Researcher: The target is an Rrf2 family transcriptional regulator from Bacillota: MKISAKGRYAIVAMIEMAIHYKDQQTLSLVTLSERLDISKIYLEQVFTLLKKQALVNAIKGSHGGYYLSKKPKEITLLEIMKATEAGLFEGTNETTSIKAPETEVVLIRQVYQPLDEAIEQYLSGKTLEDLQNEVESLRSKNTNMYYI

The starting design is a 69-residue minibinder: NYSFETPEEAARAAREWLRENPDSDDLDALKYARQLVDLFYAADDEDDKRELASMMVEFLNKMEAAANQ

Here is the predicted structure of the unmutated complex.
Amino acid sequence: MKISAKGRYAIVAMIEMAIHYKDQQTLSLVTLSERLDISKIYLEQVFTLLKKQALVNAIKGSHGGYYLSKKPKEITLLEIMKATEAGLFEGTNETTSIKAPETEVVLIRQVYQPLDEAIEQYLSGKTLEDLQNEVESLRSKNTNMYYI
Amino acid sequence: NYSFETPEEAARAAREWLRENPDSDDLDALKYARQLVDLFYAADDEDDKRELASMMVEFLNKMEAAANQ
């Protein structure tokens, strides 16, 4: 399974949003662009998708920006992936349904559905807080490496 | 207006745009185009390539419209 560029940027941006969640800070796309080295144009497209799925809210105006709609522990990786990966769980096109319909049923039941369920289970078991905690732990470890 | 039959044609056009506009004052547009091109050639999924190509076409059309007085 490959995660699209838009999906990768969404995950990265959402982790940055989670890190600032405790401060209840609104983050501008200019600030996110600077911190993440991702084009503001690209981030606008990403955040349009995230807002459409109610993962973030926008505040308009010169001091505007985005903030998380709910706590990082309440946001799953599945929700982020569904927002940015059009067709993540869309049905696979039929392969042989006219000539070999029984074979097509087996493909659906034994290949496609179990794989979709496994992916969904994994993604729903990971929260934004889990990712945030890992990033912050690694940052703290690197900061504490400065000693004899 | 840009319209391409293949994702690879769109990517080549975006690379040419970058080559022809090295001194654009719109630094974010240069970064965006660079990121799209780099992501396209690093991608190995056809759906990802098609999406990136669509974004390149949209970008190039926006830049062409902005260049026309």
């Amino acid at each position: 399974m490959k995660i699209s560029a838009k999906g990768r940027y969404a995950i990265v941006a959402m982790i940055e949003m989670a890190i600032h969640y405790k401060d209840q800070q609104t983050l501008s796309l200019v600030t996110l662009s600077e911190r993440l080295d991702i084009s503001k144009i690209y981030l606008e497209q990403v955040f349009t998708l995230l807002k459409k799925q109610a993962l973030v809210n926008a505040i308009k105006g010169s001091h505007g920006g985005y903030y998380l709609s709910k706590k990082p522990k309440e946001i799953t990786l599945l929700e982020i992936m569904k927002a940015t990966e059009a067709g993540l769980f869309e049905g696979t096109n039929e392969t042989t349904s006219i000539k070999a319909p029984e074979t097509e049923v087996v493909l659906i039941r034994q290949v496609y559905q179990p794989l979709d369920e496994a992916i969904e289970q994994y993604l729903s078991g990971k929260t934004l807080e889990d990712l945030q905690n890992e990033v912050e732990s690694l940052r703290s470890k690197n900061t504490n490496m400065y000693y004899i | 207006n840009y319209s391409f039959e293949t994702p690879e044609e769109a990517a080549r056009a975006a690379r040419e745009w970058l080559r022809e506009n090295p001194d654009s004052d719109d630094l974010d547009a240069l970064k965006y185009a660079r990121q799209l091109v780099d992501l396209f050639y690093a991608a190995d999924d056809e759906d990802d390539k098609r999406e990136l190509a669509s974004m390149m076409v949209e970008f190039l059309n926006k830049m062409e419209a902005a260049a026309n007085q």

How does it sit?

Modeller: All structures and binding outcomes here are computed predictions, with no assay behind them. The binder's second helix lies along target residues D37 to Y42 and reaches target A5 and Y9. The following loop and third helix meet target K2, S4 and K6.

Researcher: Take D44N/L52V. Binder D44, in the loop, forms a salt bridge with target K2, while L52 in helix 3 grazes target A5 and Y42. How does predicted affinity respond?

Modeller: It falls sharply, and the mutant has no reliable pose. Asparagine gives up the charge that pairs with K2, and valine is smaller and less suited to a helix, but either could be responsible.

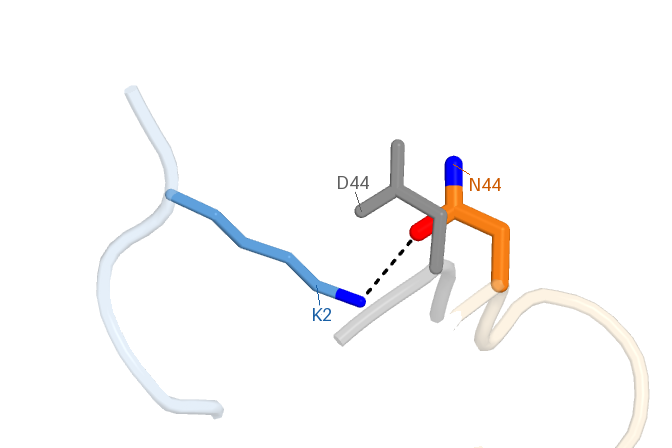
D44N near target K2, with the old side chain gray, the new one orange and target residues blue. In every panel, a dashed line is a polar contact in that particular model; the discussion ignores those that don't recur across predictions.

Researcher: Binder Y32, in helix 2, rests against target S39, I41 and Y42 and hydrogen-bonds to Q45. What affinity change is expected for Y32E?

Modeller: A large predicted decrease, with no dependable placement on the target. The ring covers a partly hydrophobic patch, where a charged carboxylate is probably a poor substitute.

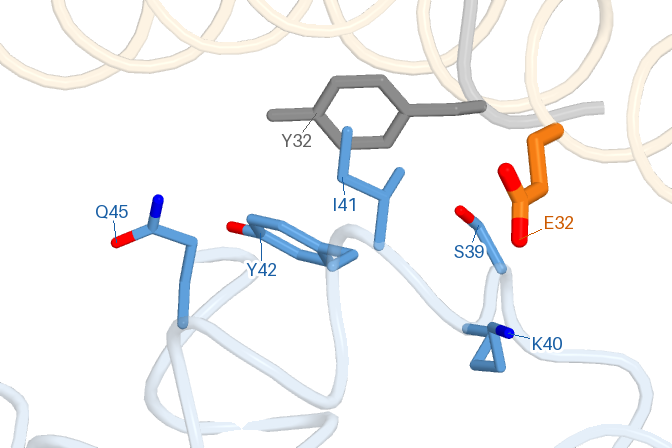
Y32E with target S39, K40, I41, Y42 and Q45.

Researcher: Binder K31, in helix 2, forms a salt bridge with target D37 and touches S39. Binder E51, in helix 3, pairs with target K6. Does K31Y/E51W hold on more tightly?

Modeller: Seemingly not; its predicted grip loosens and its pose is uncertain. Trading two salt bridges for bulky aromatics is a likely cause, though their shares cannot be separated.

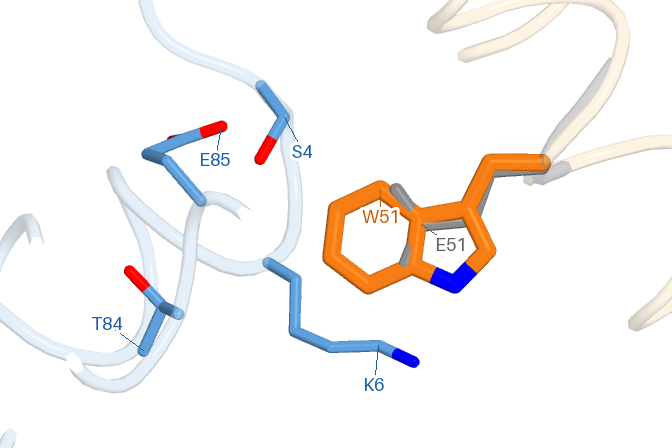
E51W, laid onto the earlier design's pose, with target S4, K6, T84 and E85.

Researcher: Binder M55, in helix 3, lies against target K6 and Y42. Does M55F hurt binding?

Modeller: Yes, predicted binding suffers, and no convincing pose emerges. Flexible methionine may fit between those side chains in a way a rigid ring cannot.

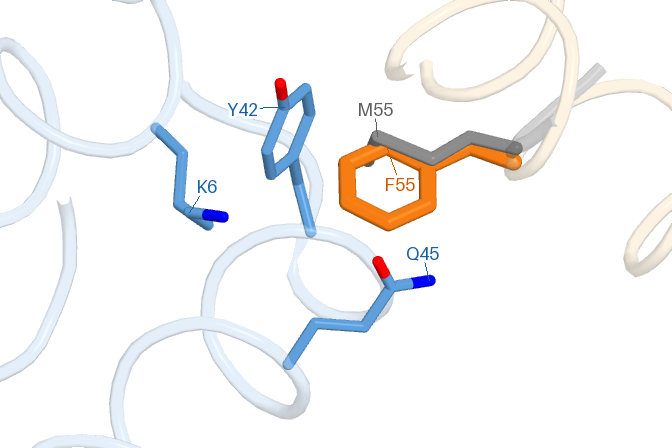
M55F with target K6, Y42 and Q45.

Researcher: Binder D28, in helix 2, nestles against target S39, K40 and I41, hydrogen-bonding to S39 and to the backbone of the other two. Is binding enhanced by D28E?

Modeller: No, it is predicted to diminish, and the placement becomes doubtful. The charge is unchanged, so reach probably matters: an extra carbon could push the carboxylate past those backbone groups.

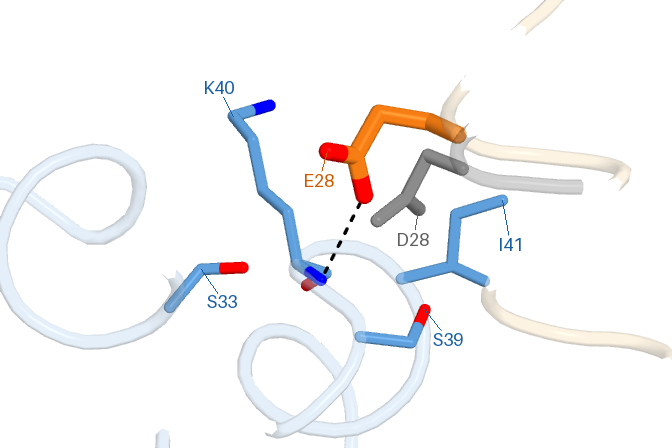
D28E with target S33, S39, K40 and I41.

Researcher: D28S/Y32E changes both binder residues that meet target S39 and I41. How does it compare with the working design, still the starting sequence?

Modeller: It is predicted to bind far more weakly, without a trustworthy pose. Y32E causes a large loss by itself, so this says little about serine.

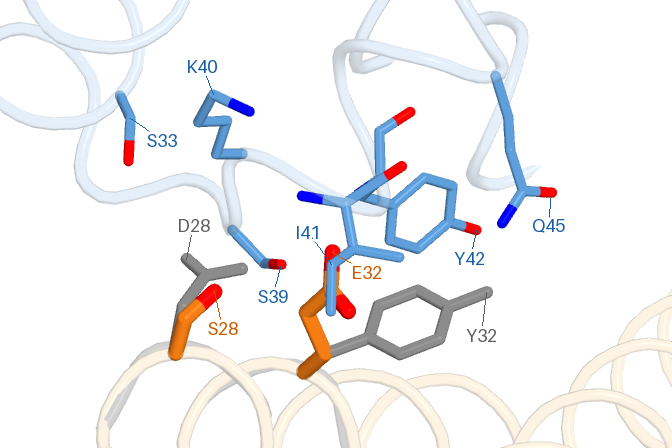
D28S/Y32E, laid onto the earlier design's pose, with target S33, S39, K40, I41, Y42 and Q45.

Researcher: Binder L39, in helix 2, touches target A5, Y9 and Y42. What does L39E do to affinity?

Modeller: Predicted affinity rises greatly, and this becomes the working design. Glutamate still lies against target A5 and Y9, and adds a salt bridge to R8 and a hydrogen bond to Y9. It leaves target Y42, which binder Q35 now touches, while binder D45 loses target K2. The gain probably comes from satisfying polar partners that leucine cannot, while keeping some packing.

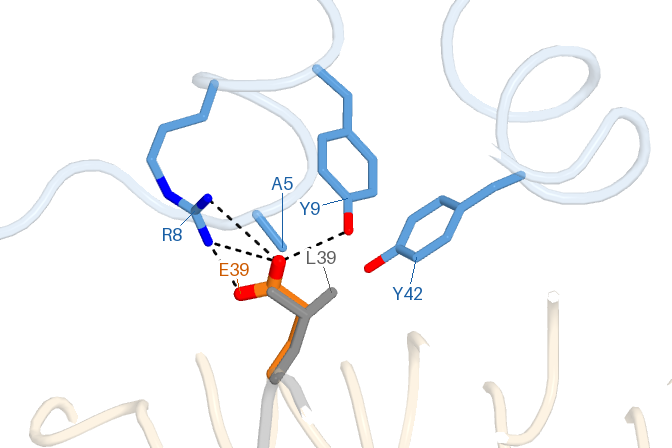
L39E with target A5, R8, Y9 and Y42.

Researcher: Binder D47 and E58, in helix 3, make no lasting contact with the target. What change is expected for D47E/E58Q?

Modeller: None to speak of in predicted affinity. Neither new side chain engages the target, which likely explains it. The edits are not kept.

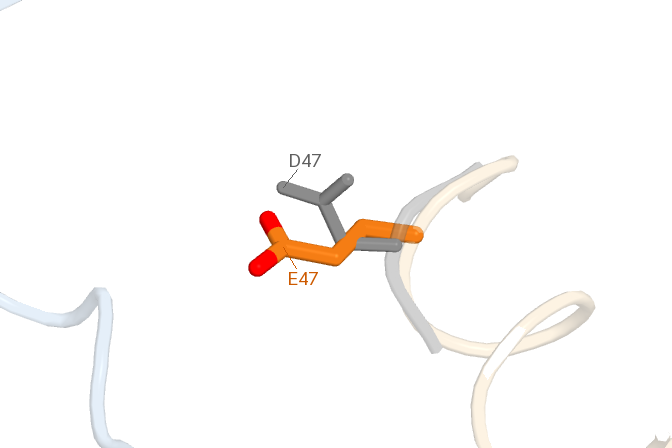
D47E, with no target residue close enough to draw.

Researcher: Binder E39 holds target A5, R8 and Y9, and binder L52 just brushes target Y42. Does E39D/L52V grip more tightly?

Modeller: Seemingly not; the modelled grip is looser. Aspartate keeps A5, the R8 bridge and the Y9 hydrogen bond, and adds one to target Y42, but no longer packs against Y9. Valine loses touch with the target, as does binder D48 with target S4. Reduced packing may outweigh the extra bond, but neither edit is isolated.

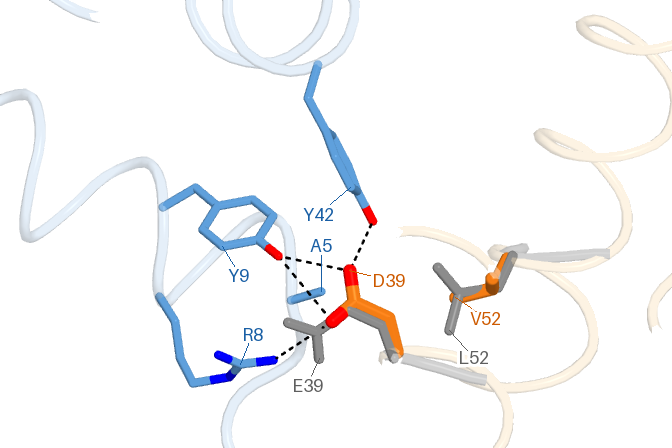
E39D/L52V with target A5, R8, Y9 and Y42.

Researcher: Binder K31 pairs with target D37 and touches S39, and binder D44 now rests against target K2. Does K31P/D44R hurt binding?

Modeller: Yes, badly in the prediction, which settles on no clear pose. Proline removes a salt bridge and may distort helix 2, while arginine brings positive charge toward a lysine. Either could be enough.

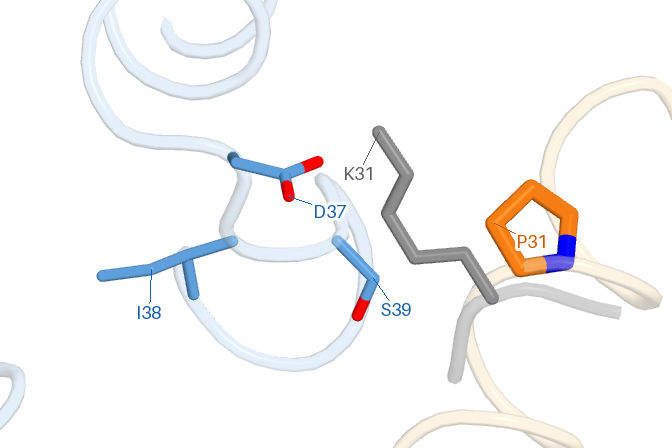
K31P with target D37, I38 and S39.

Researcher: Back to binder D28, with its hydrogen bonds to target S39 and the K40 and I41 backbone. Is binding enhanced by D28F?

Modeller: No, predicted binding is greatly diminished, and the pose is unreliable. Phenylalanine is bulky and cannot make those bonds. Together with D28E, this suggests the site needs a short hydrogen-bond acceptor.

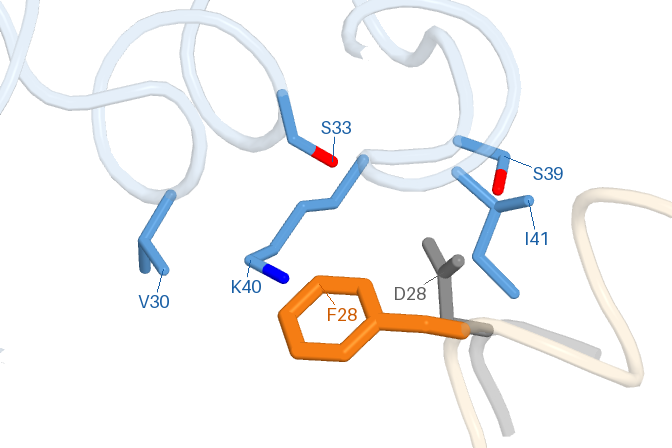
D28F with target V30, S33, S39, K40 and I41.

Researcher: With E39 in place, binder Y32 still contacts target S39, I41, Y42 and Q45. How does Y32E compare with the working design?

Modeller: It is expected to bind far more weakly, with no secure placement. The new bridge to target R8 apparently cannot make up for the missing ring.

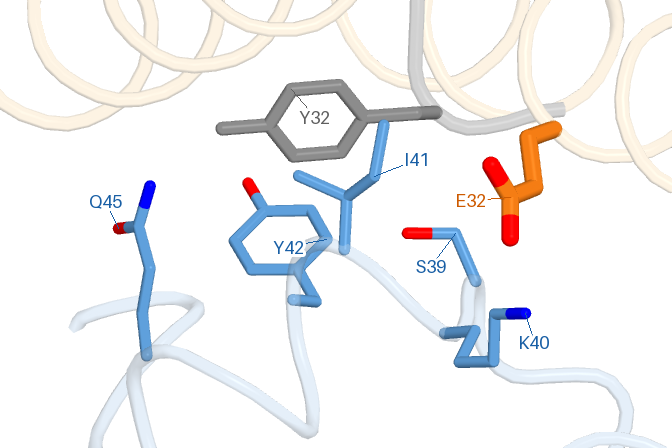
Y32E with target S39, K40, I41, Y42 and Q45.

Researcher: Binder A42, in helix 2, has no steady partner on the target, and binder D48, in helix 3, touches target S4. How does A42Y/D48E affect affinity?

Modeller: Predicted affinity increases, and both edits join the working design. The new binder Y42 lies against target K2 and makes a backbone hydrogen bond with it. Binder E48 keeps target S4 and hydrogen-bonds to the backbone of A5. Both longer side chains seem to engage the target's N-terminal segment better, so the credit cannot be assigned to one.

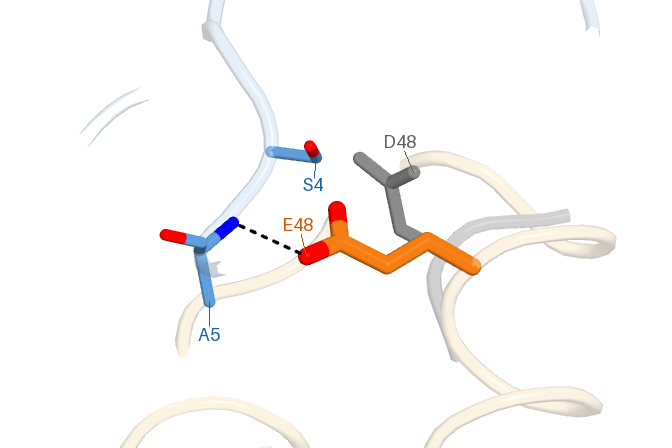
D48E with target S4 and A5.

Researcher: Binder E48 holds target S4 and the A5 backbone, and binder M55 lies on target K6 and Y42. What is expected for E48L/M55A?

Modeller: A large decrease in predicted affinity. Leucine only skims S4 and cannot make the hydrogen bond, while alanine no longer reaches the target. Binder E39 also loses its packing and hydrogen bond with target Y9, so the damage may spread beyond the edited positions.

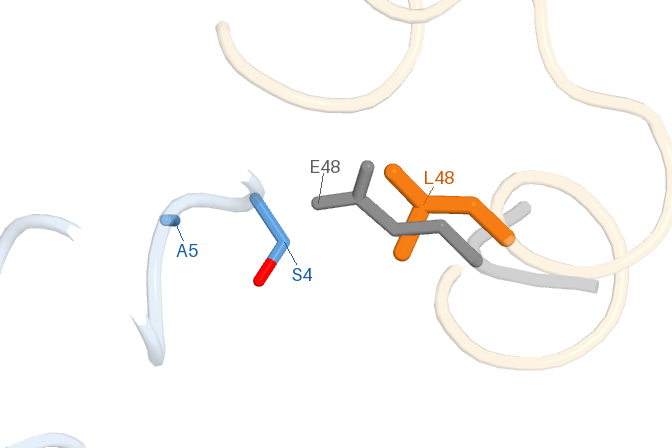
E48L with target S4 and A5.

Researcher: Binder Q35, in helix 2, hydrogen-bonds to the backbone of target D37 and S39 and touches I38 and Y42. Does Q35L hold on more tightly?

Modeller: Seemingly not; its predicted grip stays similar. Leucine drops the hydrogen bonds and packs against target Y9 and Y42. Binder D28 gains packing with target I41, while binder E39 loses it with target Y9 and binder M55 with target K6. The gains and losses may cancel, and Q35 stays.

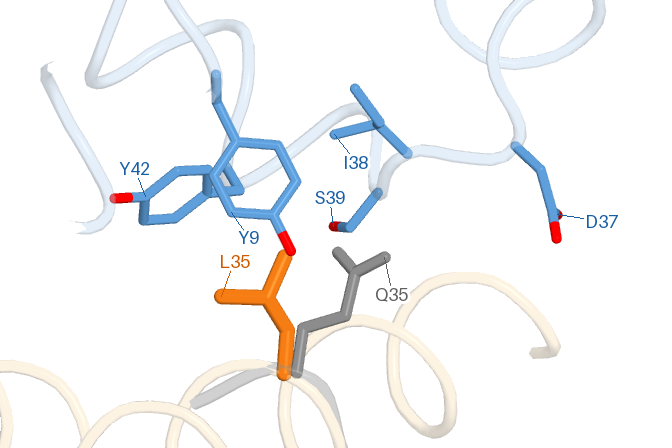
Q35L with target Y9, D37, I38, S39 and Y42.

Researcher: Binder Y32 now sits on target S39, I41 and Y42 without the Q45 hydrogen bond. Does Y32E hurt binding here?

Modeller: Yes, predicted binding drops steeply and the pose is again unresolved. With the Q45 bond already absent, lost ring packing or the unwelcome charge is the likelier cause.

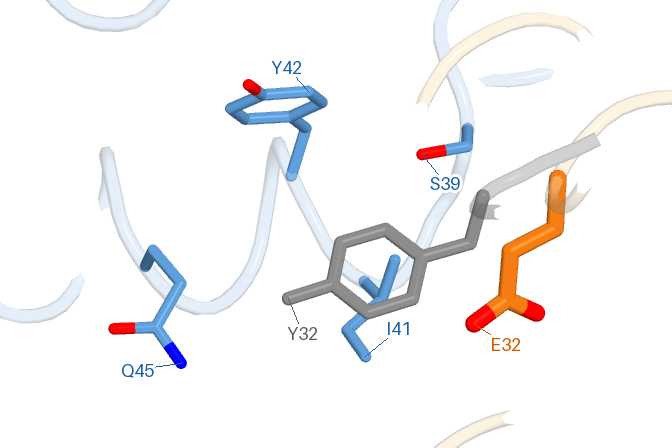
Y32E with target S39, I41, Y42 and Q45.

Researcher: Which design is best overall?

Modeller: The one carrying L39E/A42Y/D48E, with a confidently modelled interface and far better predicted binding than the start: NYSFETPEEAARAAREWLRENPDSDDLDALKYARQLVDEFYYADDEDEKRELASMMVEFLNKMEAAANQ

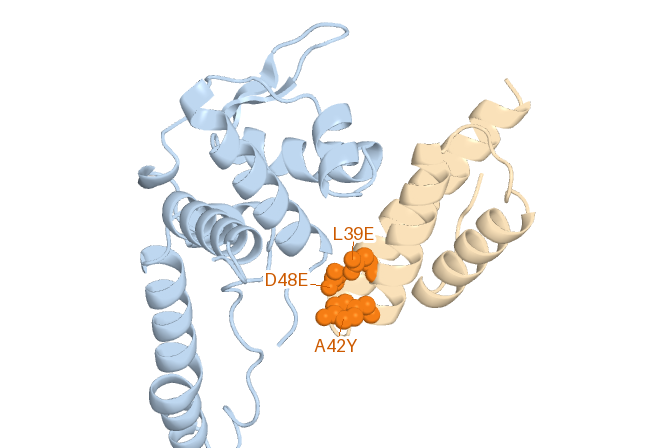
The final complex, with the target pale blue, the binder pale orange and side chains that differ from the start as orange spheres.

Researcher: What does this target want from a binder?

Modeller: The predictions favor a short aspartate at binder position 28 for the backbone of target K40 and I41, tyrosine at 32 over target I41 and Y42, and glutamate at 39 for target R8 and Y9. Binder Y42 and E48 help as a pair around target K2 to A5, and flexible methionine suits binder position 55. Binder K31, D44 and E51 complement target D37, K2 and K6, though the evidence comes only from combined edits. Binder position 35 accepts glutamine or leucine, and mild changes at 47 and 58 make little difference.

The predictions argue against longer or bulkier residues at 28, glutamate at 32, phenylalanine at 55, and stripping away the charged pairs that border the packed centre.